# Changing a nanobody's interface with Rof

A threonine in a β-strand, its backbone available for hydrogen bonding, marked the nanobody's modelled site on the target, the transcriptional antiterminator Rof from Burkholderiales. Every structure and binding verdict here came from computation, not experiment.

Target sequence: MTSKAAQYSPIGCEFHDRLEDLATVRRPAQIHYRDADGMPQQRTATISDVYSRGGAEYLTLRTGETLRLDQLVEVDGAKLADYQETRSRSDA

Starting nanobody: QVQLQESGGGLVQAGGSLRLSCAASGNFSSIFVMGWYRQAPGKERELVASITDNGLTNYADSVKGRFTISRDNAKNTVYLQMNSLKPEDTAVYYCAATDKPIVIGYGYDPSNMDYWGQGTQVTVSS

Co-folded model of the target and the binder:
């Protein structure tokens, strides 16, 4: 069975821009994310960089820890879901 | 395979300073993180300081403001400048490294480091 954690889902450009802004100002932000098991986690941390590697996008915290951007739920009050492109709702 | 060699440990009076060095050698790709851990008698090995290949540093709260980690990527060498030393800093100091990113949530637990030095004793007398 192939792991779903290996497949990256790009985030919206506006949310990505917010992450880059946070990395520039280097102030602590409240980060909500899902870990590798899909469990919600919360961390207050400073983003130091946002970068691409191997077809996926990542952020690095000031501690050197890394997070793939599609694991994010909310950063500093901004929810990822609010910045995604509007998707048509259809049930097959 | 990576080999790590520490140097610079020893005996020092409280309030004094020491500088540790750790050089990496052998067959390896880029080393993502290098750092220092310490283990005092009867205690678990704990992170002291770490530095990534692009210069991001992390320190244990107990050493912030007193210790400084630095790295020479061309020499694959990491340094730990230890100032204002206290008797509670007495421990065996180990150099450690990994060529993998440190995943959020798992942090700098010793089990996440792939390579370890033999350790160097630091003893701080009162």

Numbering runs sequentially along each chain, without an antibody scheme. That threonine, Rof T66, paired backbones with I102 and I104 in the nanobody's CDR3 loop, while CDR2 met Rof S48, R62 and T63. All changes were made to the nanobody, each variant being built on the best design so far, the incumbent.

1. Given V103→S, the model expected improved binding. Both side chains only grazed Rof E65 and T66. Elsewhere in CDR3, the G105 and G107 backbones gained hydrogen bonds to Rof E65, while I102 stopped packing against Rof E65 and I104 against Rof T66. Unbranched serine may have let the loop settle differently. This variant became the incumbent.

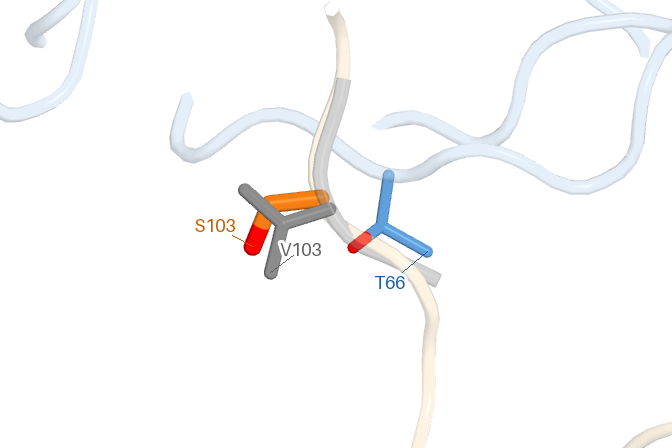
V103→S beside Rof T66, with the old side chain gray, the new one orange and the target blue. Throughout, dashed lines are the polar contacts of just the one model drawn; only those that persist from model to model count as bonds in the text.

2. The I104→W variant likely bound far more loosely than the incumbent, by prediction. Isoleucine had nestled against Rof Y33, L61 and L67; with tryptophan, the nanobody could not be placed reliably. The indole was perhaps too bulky for this hydrophobic patch. Isoleucine stayed.

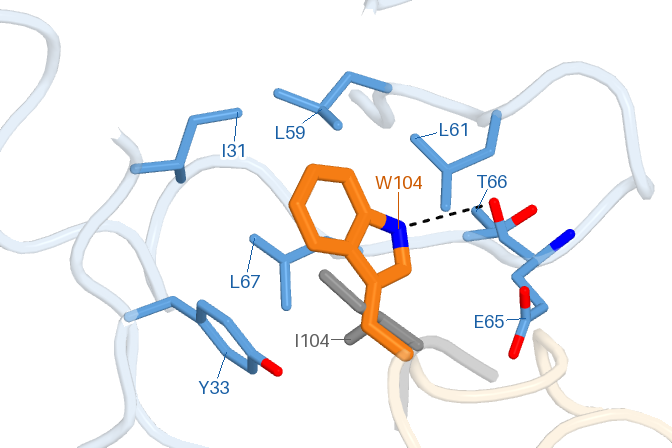
I104→W among Rof Y33, L61, T66 and L67.

3. The predicted effect of F32→W, T57→E and Y108→R on binding was a large reduction. F32, in CDR1, had brushed Rof G64, the T57 backbone had bonded to Rof R62, and Y108 had rested on Rof T63 while hydrogen bonding to its backbone. No dependable complex emerged to show whether bulk or new charges mattered, and all three changes were dropped.

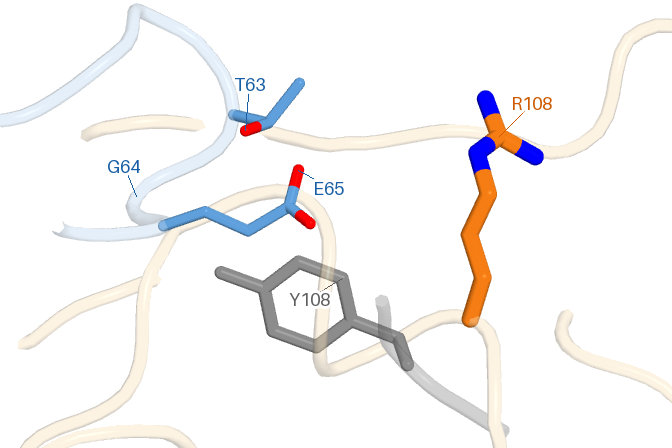
Y108→R overlaid on the incumbent's pose, near Rof T63, G64 and E65.

4. Against Rof, the variant with F32→Y, N58→P and I104→L performed far worse in the model than the incumbent. N58 had hydrogen bonded to the backbone of Rof T63, which proline cannot do, and leucine would present a different shape to the patch around Rof Y33. With the pose uncertain, no single change could be blamed. None was kept.

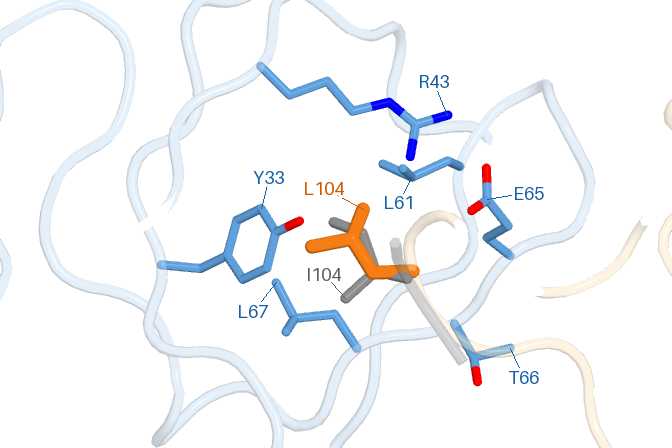
I104→L overlaid on the incumbent's pose, among Rof Y33, L61 and L67.

5. Together, F32→N, L56→E and G105→N were predicted to destabilize the complex severely. L56 had leaned on Rof S48 and R62, and the G105 backbone had bonded to Rof E65. Losing a nonpolar contact or glycine's flexibility could have been costly, but there was no trustworthy structure to check. The incumbent stood.

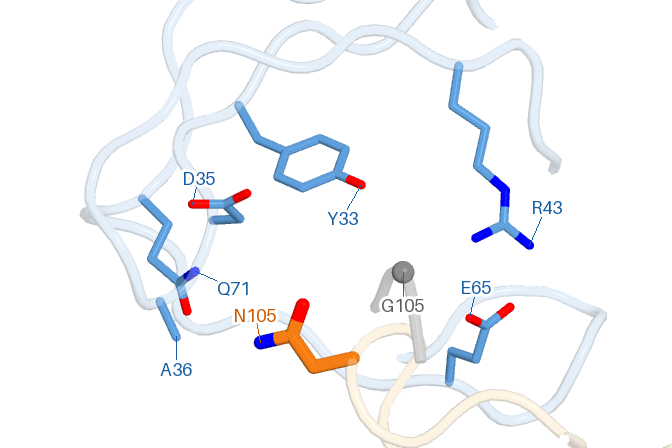
G105→N overlaid on the incumbent's pose, near Rof Y33, R43 and E65.

6. In the variant carrying P101→E, I104→T and G105→A, predicted recognition of Rof was far poorer. P101 had lain against Rof T66, I104 against the hydrophobic patch and G105 beside Rof E65. The variant found no convincing placement, possibly because this CDR3 stretch became more polar and changed its backbone preferences. It was discarded.

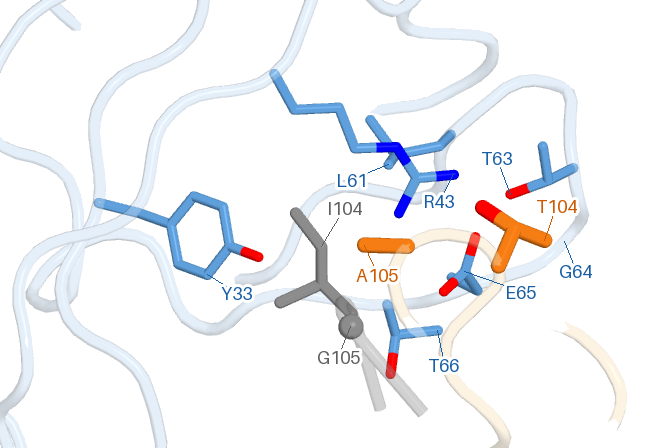
I104→T and G105→A overlaid on the incumbent's pose, near Rof Y33, L61, E65 and T66.

7. Given Y108→V alone, the model expected greatly diminished binding and offered no reliable pose. Valine lacks both the ring and the hydroxyl that suited tyrosine to lying on Rof T63 and bonding to its backbone. This isolated change suggested that Y108 mattered, through those contacts or by supporting CDR3. Tyrosine remained.

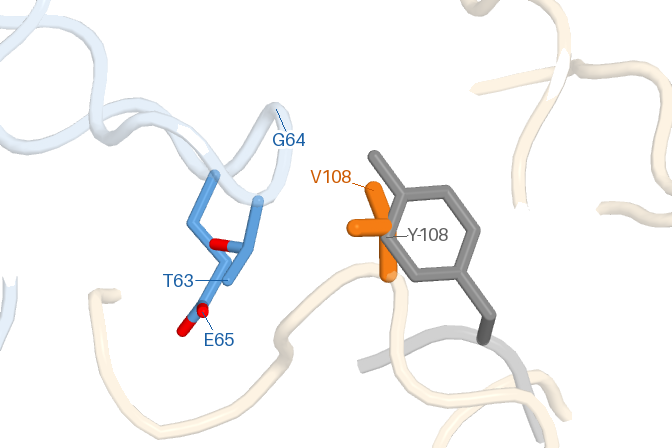
Y108→V beside Rof T63, G64 and E65.

8. With N58→G, S103→E and Y106→R, the nanobody was predicted to bind much more loosely. G58 gave up asparagine's hold on Rof T63, while positions 103 and 106 remained peripheral. The backbones of nanobody S29, S30 and I31 gained hydrogen bonds to Rof R53, but I104 lost its backbone pairing with Rof T66. The new bonds apparently could not repay the losses, and the incumbent stayed.

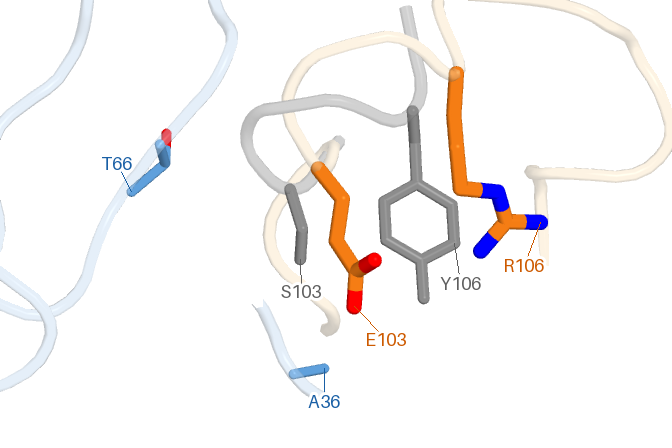
S103→E and Y106→R with Rof A36 and T66.

9. The computed effect of L56→I, I104→P and Y106→S on binding was an improvement. I56 kept leucine's contacts with Rof S48 and R62 and added Rof T60 and G64. P104 retained Rof Y33 and L67, left Rof L61 and reached Rof R43 and E65. The backbone bond from position 104 to Rof T66 disappeared, consistent with proline's missing amide hydrogen. S106 made no lasting contact, and G107 lost its bond to Rof E65. Farther away, nanobody F32 gained packing against Rof Y58 and T52 against Rof G64, while nanobody D53 gained a hydrogen bond to Rof Y51. The broader fit may explain the gain, which belonged to the changes jointly. All three entered the incumbent.

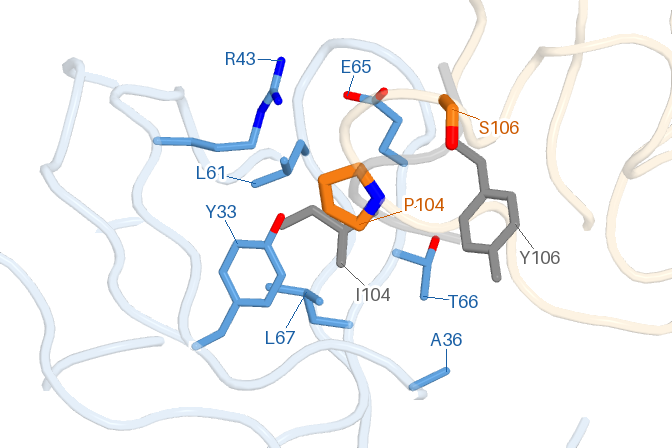
I104→P and Y106→S with Rof Y33, A36, R43, E65 and L67.

10. Against Rof, the P101→F variant performed far worse in the prediction. Proline had sat against Rof T66, next to the backbone pairing made by nanobody I102. A large aromatic ring might have crowded that spot, or the loop might have needed proline's rigidity; the pose was too uncertain to tell. Proline was retained.

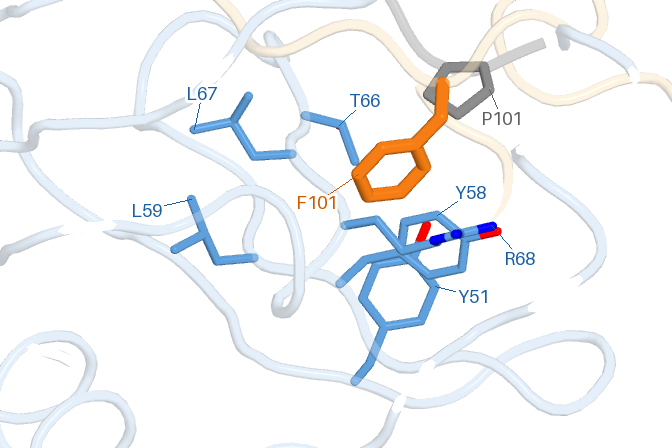
P101→F overlaid on the incumbent's pose, near Rof Y58, T66 and R68.

11. The modelled outcome of N54→D, N58→L and G105→I was a greatly destabilized complex. N54, in CDR2, had hydrogen bonded to Rof D49 and T60, so aspartate there would face another negative charge. The other changes altered a side chain touching Rof T63 and added bulk beside Rof E65. Repulsion was plausible, but no credible structure separated these causes. The set was rejected.

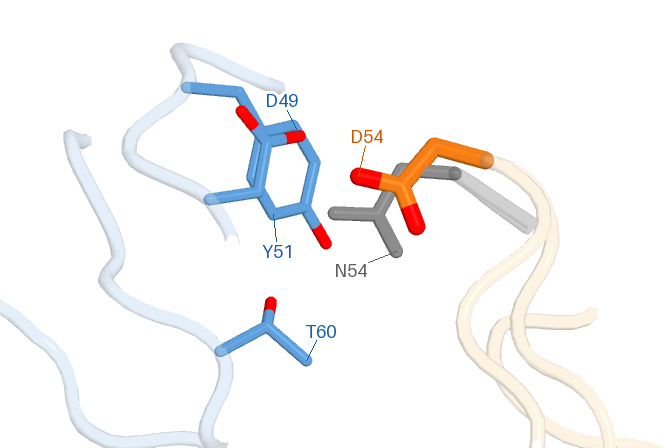
N54→D overlaid on the incumbent's pose, beside Rof D49, Y51 and T60.

12. In the D53→K variant, computed recognition of Rof was far poorer than in the incumbent. Nanobody D53 had formed a salt bridge with Rof R53 and a hydrogen bond with Rof Y51. Lysine would set two positive charges together, a likely reason that no clear binding mode remained. Aspartate stayed.

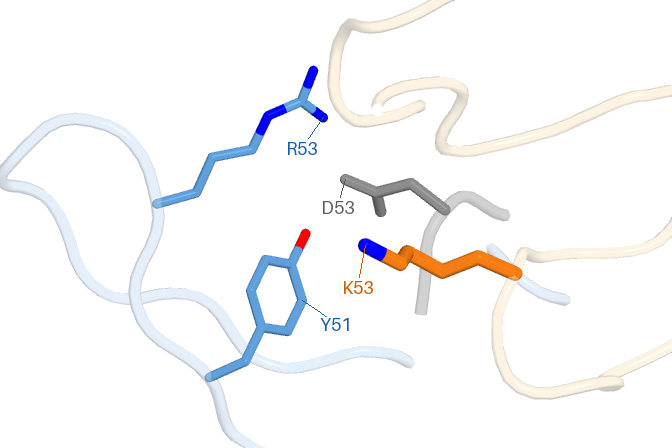
Nanobody D53→K beside Rof Y51 and R53.

13. Given T52→V, D53→Y and P104→L, the model expected sharply diminished binding. T52 had touched Rof G64, tyrosine removed the charge facing Rof R53, and leucine replaced the compact ring beside Rof Y33. Any of these could have contributed, and the variant's position on Rof was unresolved. None carried forward.

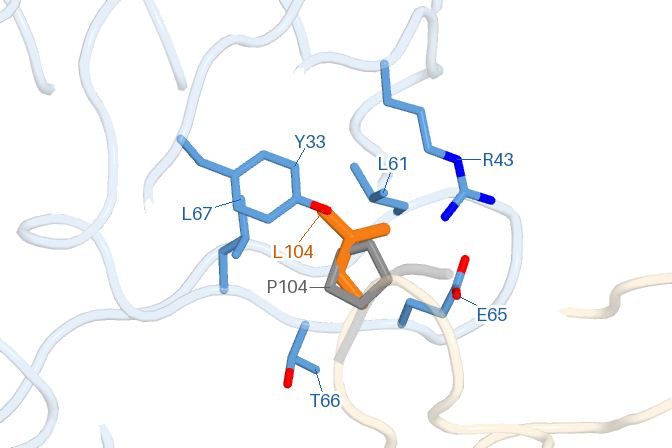
P104→L among Rof Y33, R43, E65 and L67.

14. The D53→W variant was predicted to bind more loosely than the incumbent. Tryptophan lay against Rof Y51 and R53, but the hydrogen bond and salt bridge were gone. Nanobody N54 also lost its bond to Rof T60, and I56 its contact with Rof G64. Aromatic packing seemed a partial substitute for charge pairing, costing less than lysine had. Aspartate was kept.

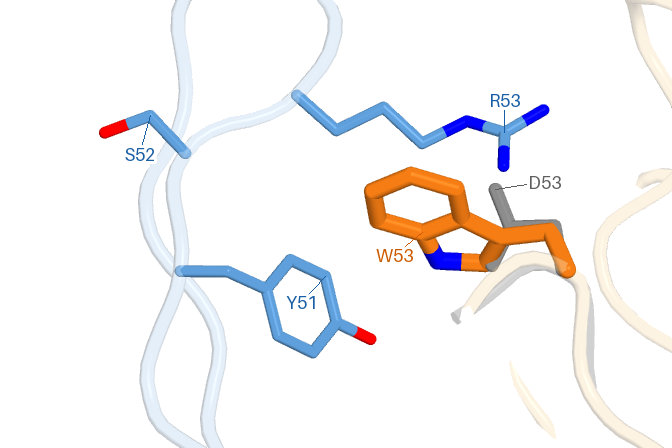
Nanobody D53→W with Rof Y51, S52 and R53.

15. The effect of T57→W, N58→Y and I102→Y on modelled binding was a steep reduction. T57 had only skimmed Rof R62, N58 had rested on Rof T63, and I102 had contacted Rof E65 while pairing backbones with Rof T66. Three large aromatics may have overfilled the interface, though no reliable pose confirmed it. The incumbent held.

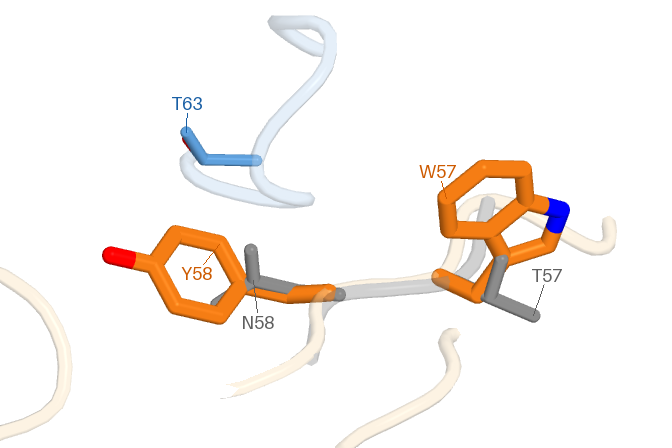
T57→W and N58→Y overlaid on the incumbent's pose, beside Rof T63.

16. Against Rof, the P104→I variant, which restored the original residue, was predicted to perform worse than the incumbent. Isoleucine kept proline's contacts with Rof Y33, R43, E65 and L67 and added Rof L61, so the contacts did not explain the loss. Proline may have held CDR3 in a favorable shape in this background, and it stayed.

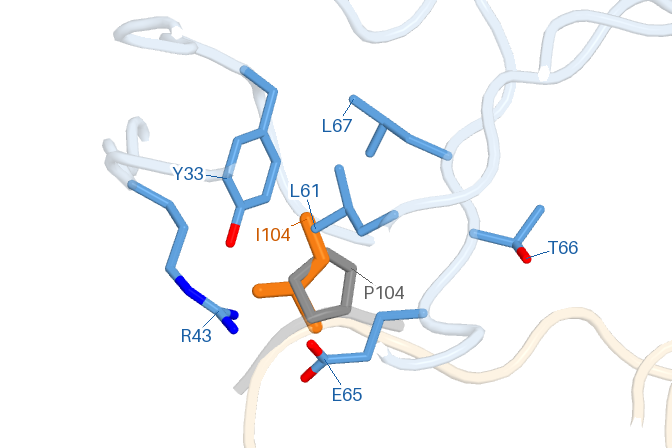
P104→I among Rof Y33, R43, L61, E65 and L67.

The best design overall was variant 9, carrying L56→I, V103→S, I104→P and Y106→S. Its predicted binding was far better than the starting nanobody's, with moderate confidence in the modelled interface.

Final nanobody: QVQLQESGGGLVQAGGSLRLSCAASGNFSSIFVMGWYRQAPGKERELVASITDNGITNYADSVKGRFTISRDNAKNTVYLQMNSLKPEDTAVYYCAATDKPISPGSGYDPSNMDYWGQGTQVTVSS

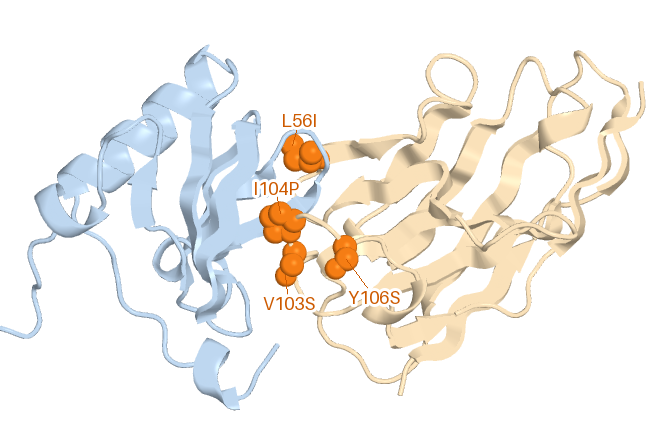
The final complex, with Rof pale blue, the nanobody pale orange and side chains that differ from the start as orange spheres.

For this target, the predictions favored a binder whose CDR3 followed the strand at Rof E65 and T66, with backbone hydrogen bonds from I102 and G105. They preferred proline at binder position 101, small polar serine at 103, compact proline at 104 against Rof Y33 and L67, and tyrosine at 108 reaching Rof T63. In CDR2, they favored a negative charge at 53 opposite Rof R53. A neutral amide at 54 beside Rof D49, a branched nonpolar residue at 56 and asparagine at 58 also carried the interface, although none was tested alone. The predictions argued against large aromatics at binder positions 101 and 104, reversing or removing the charge at 53, and shortening Y108 to valine.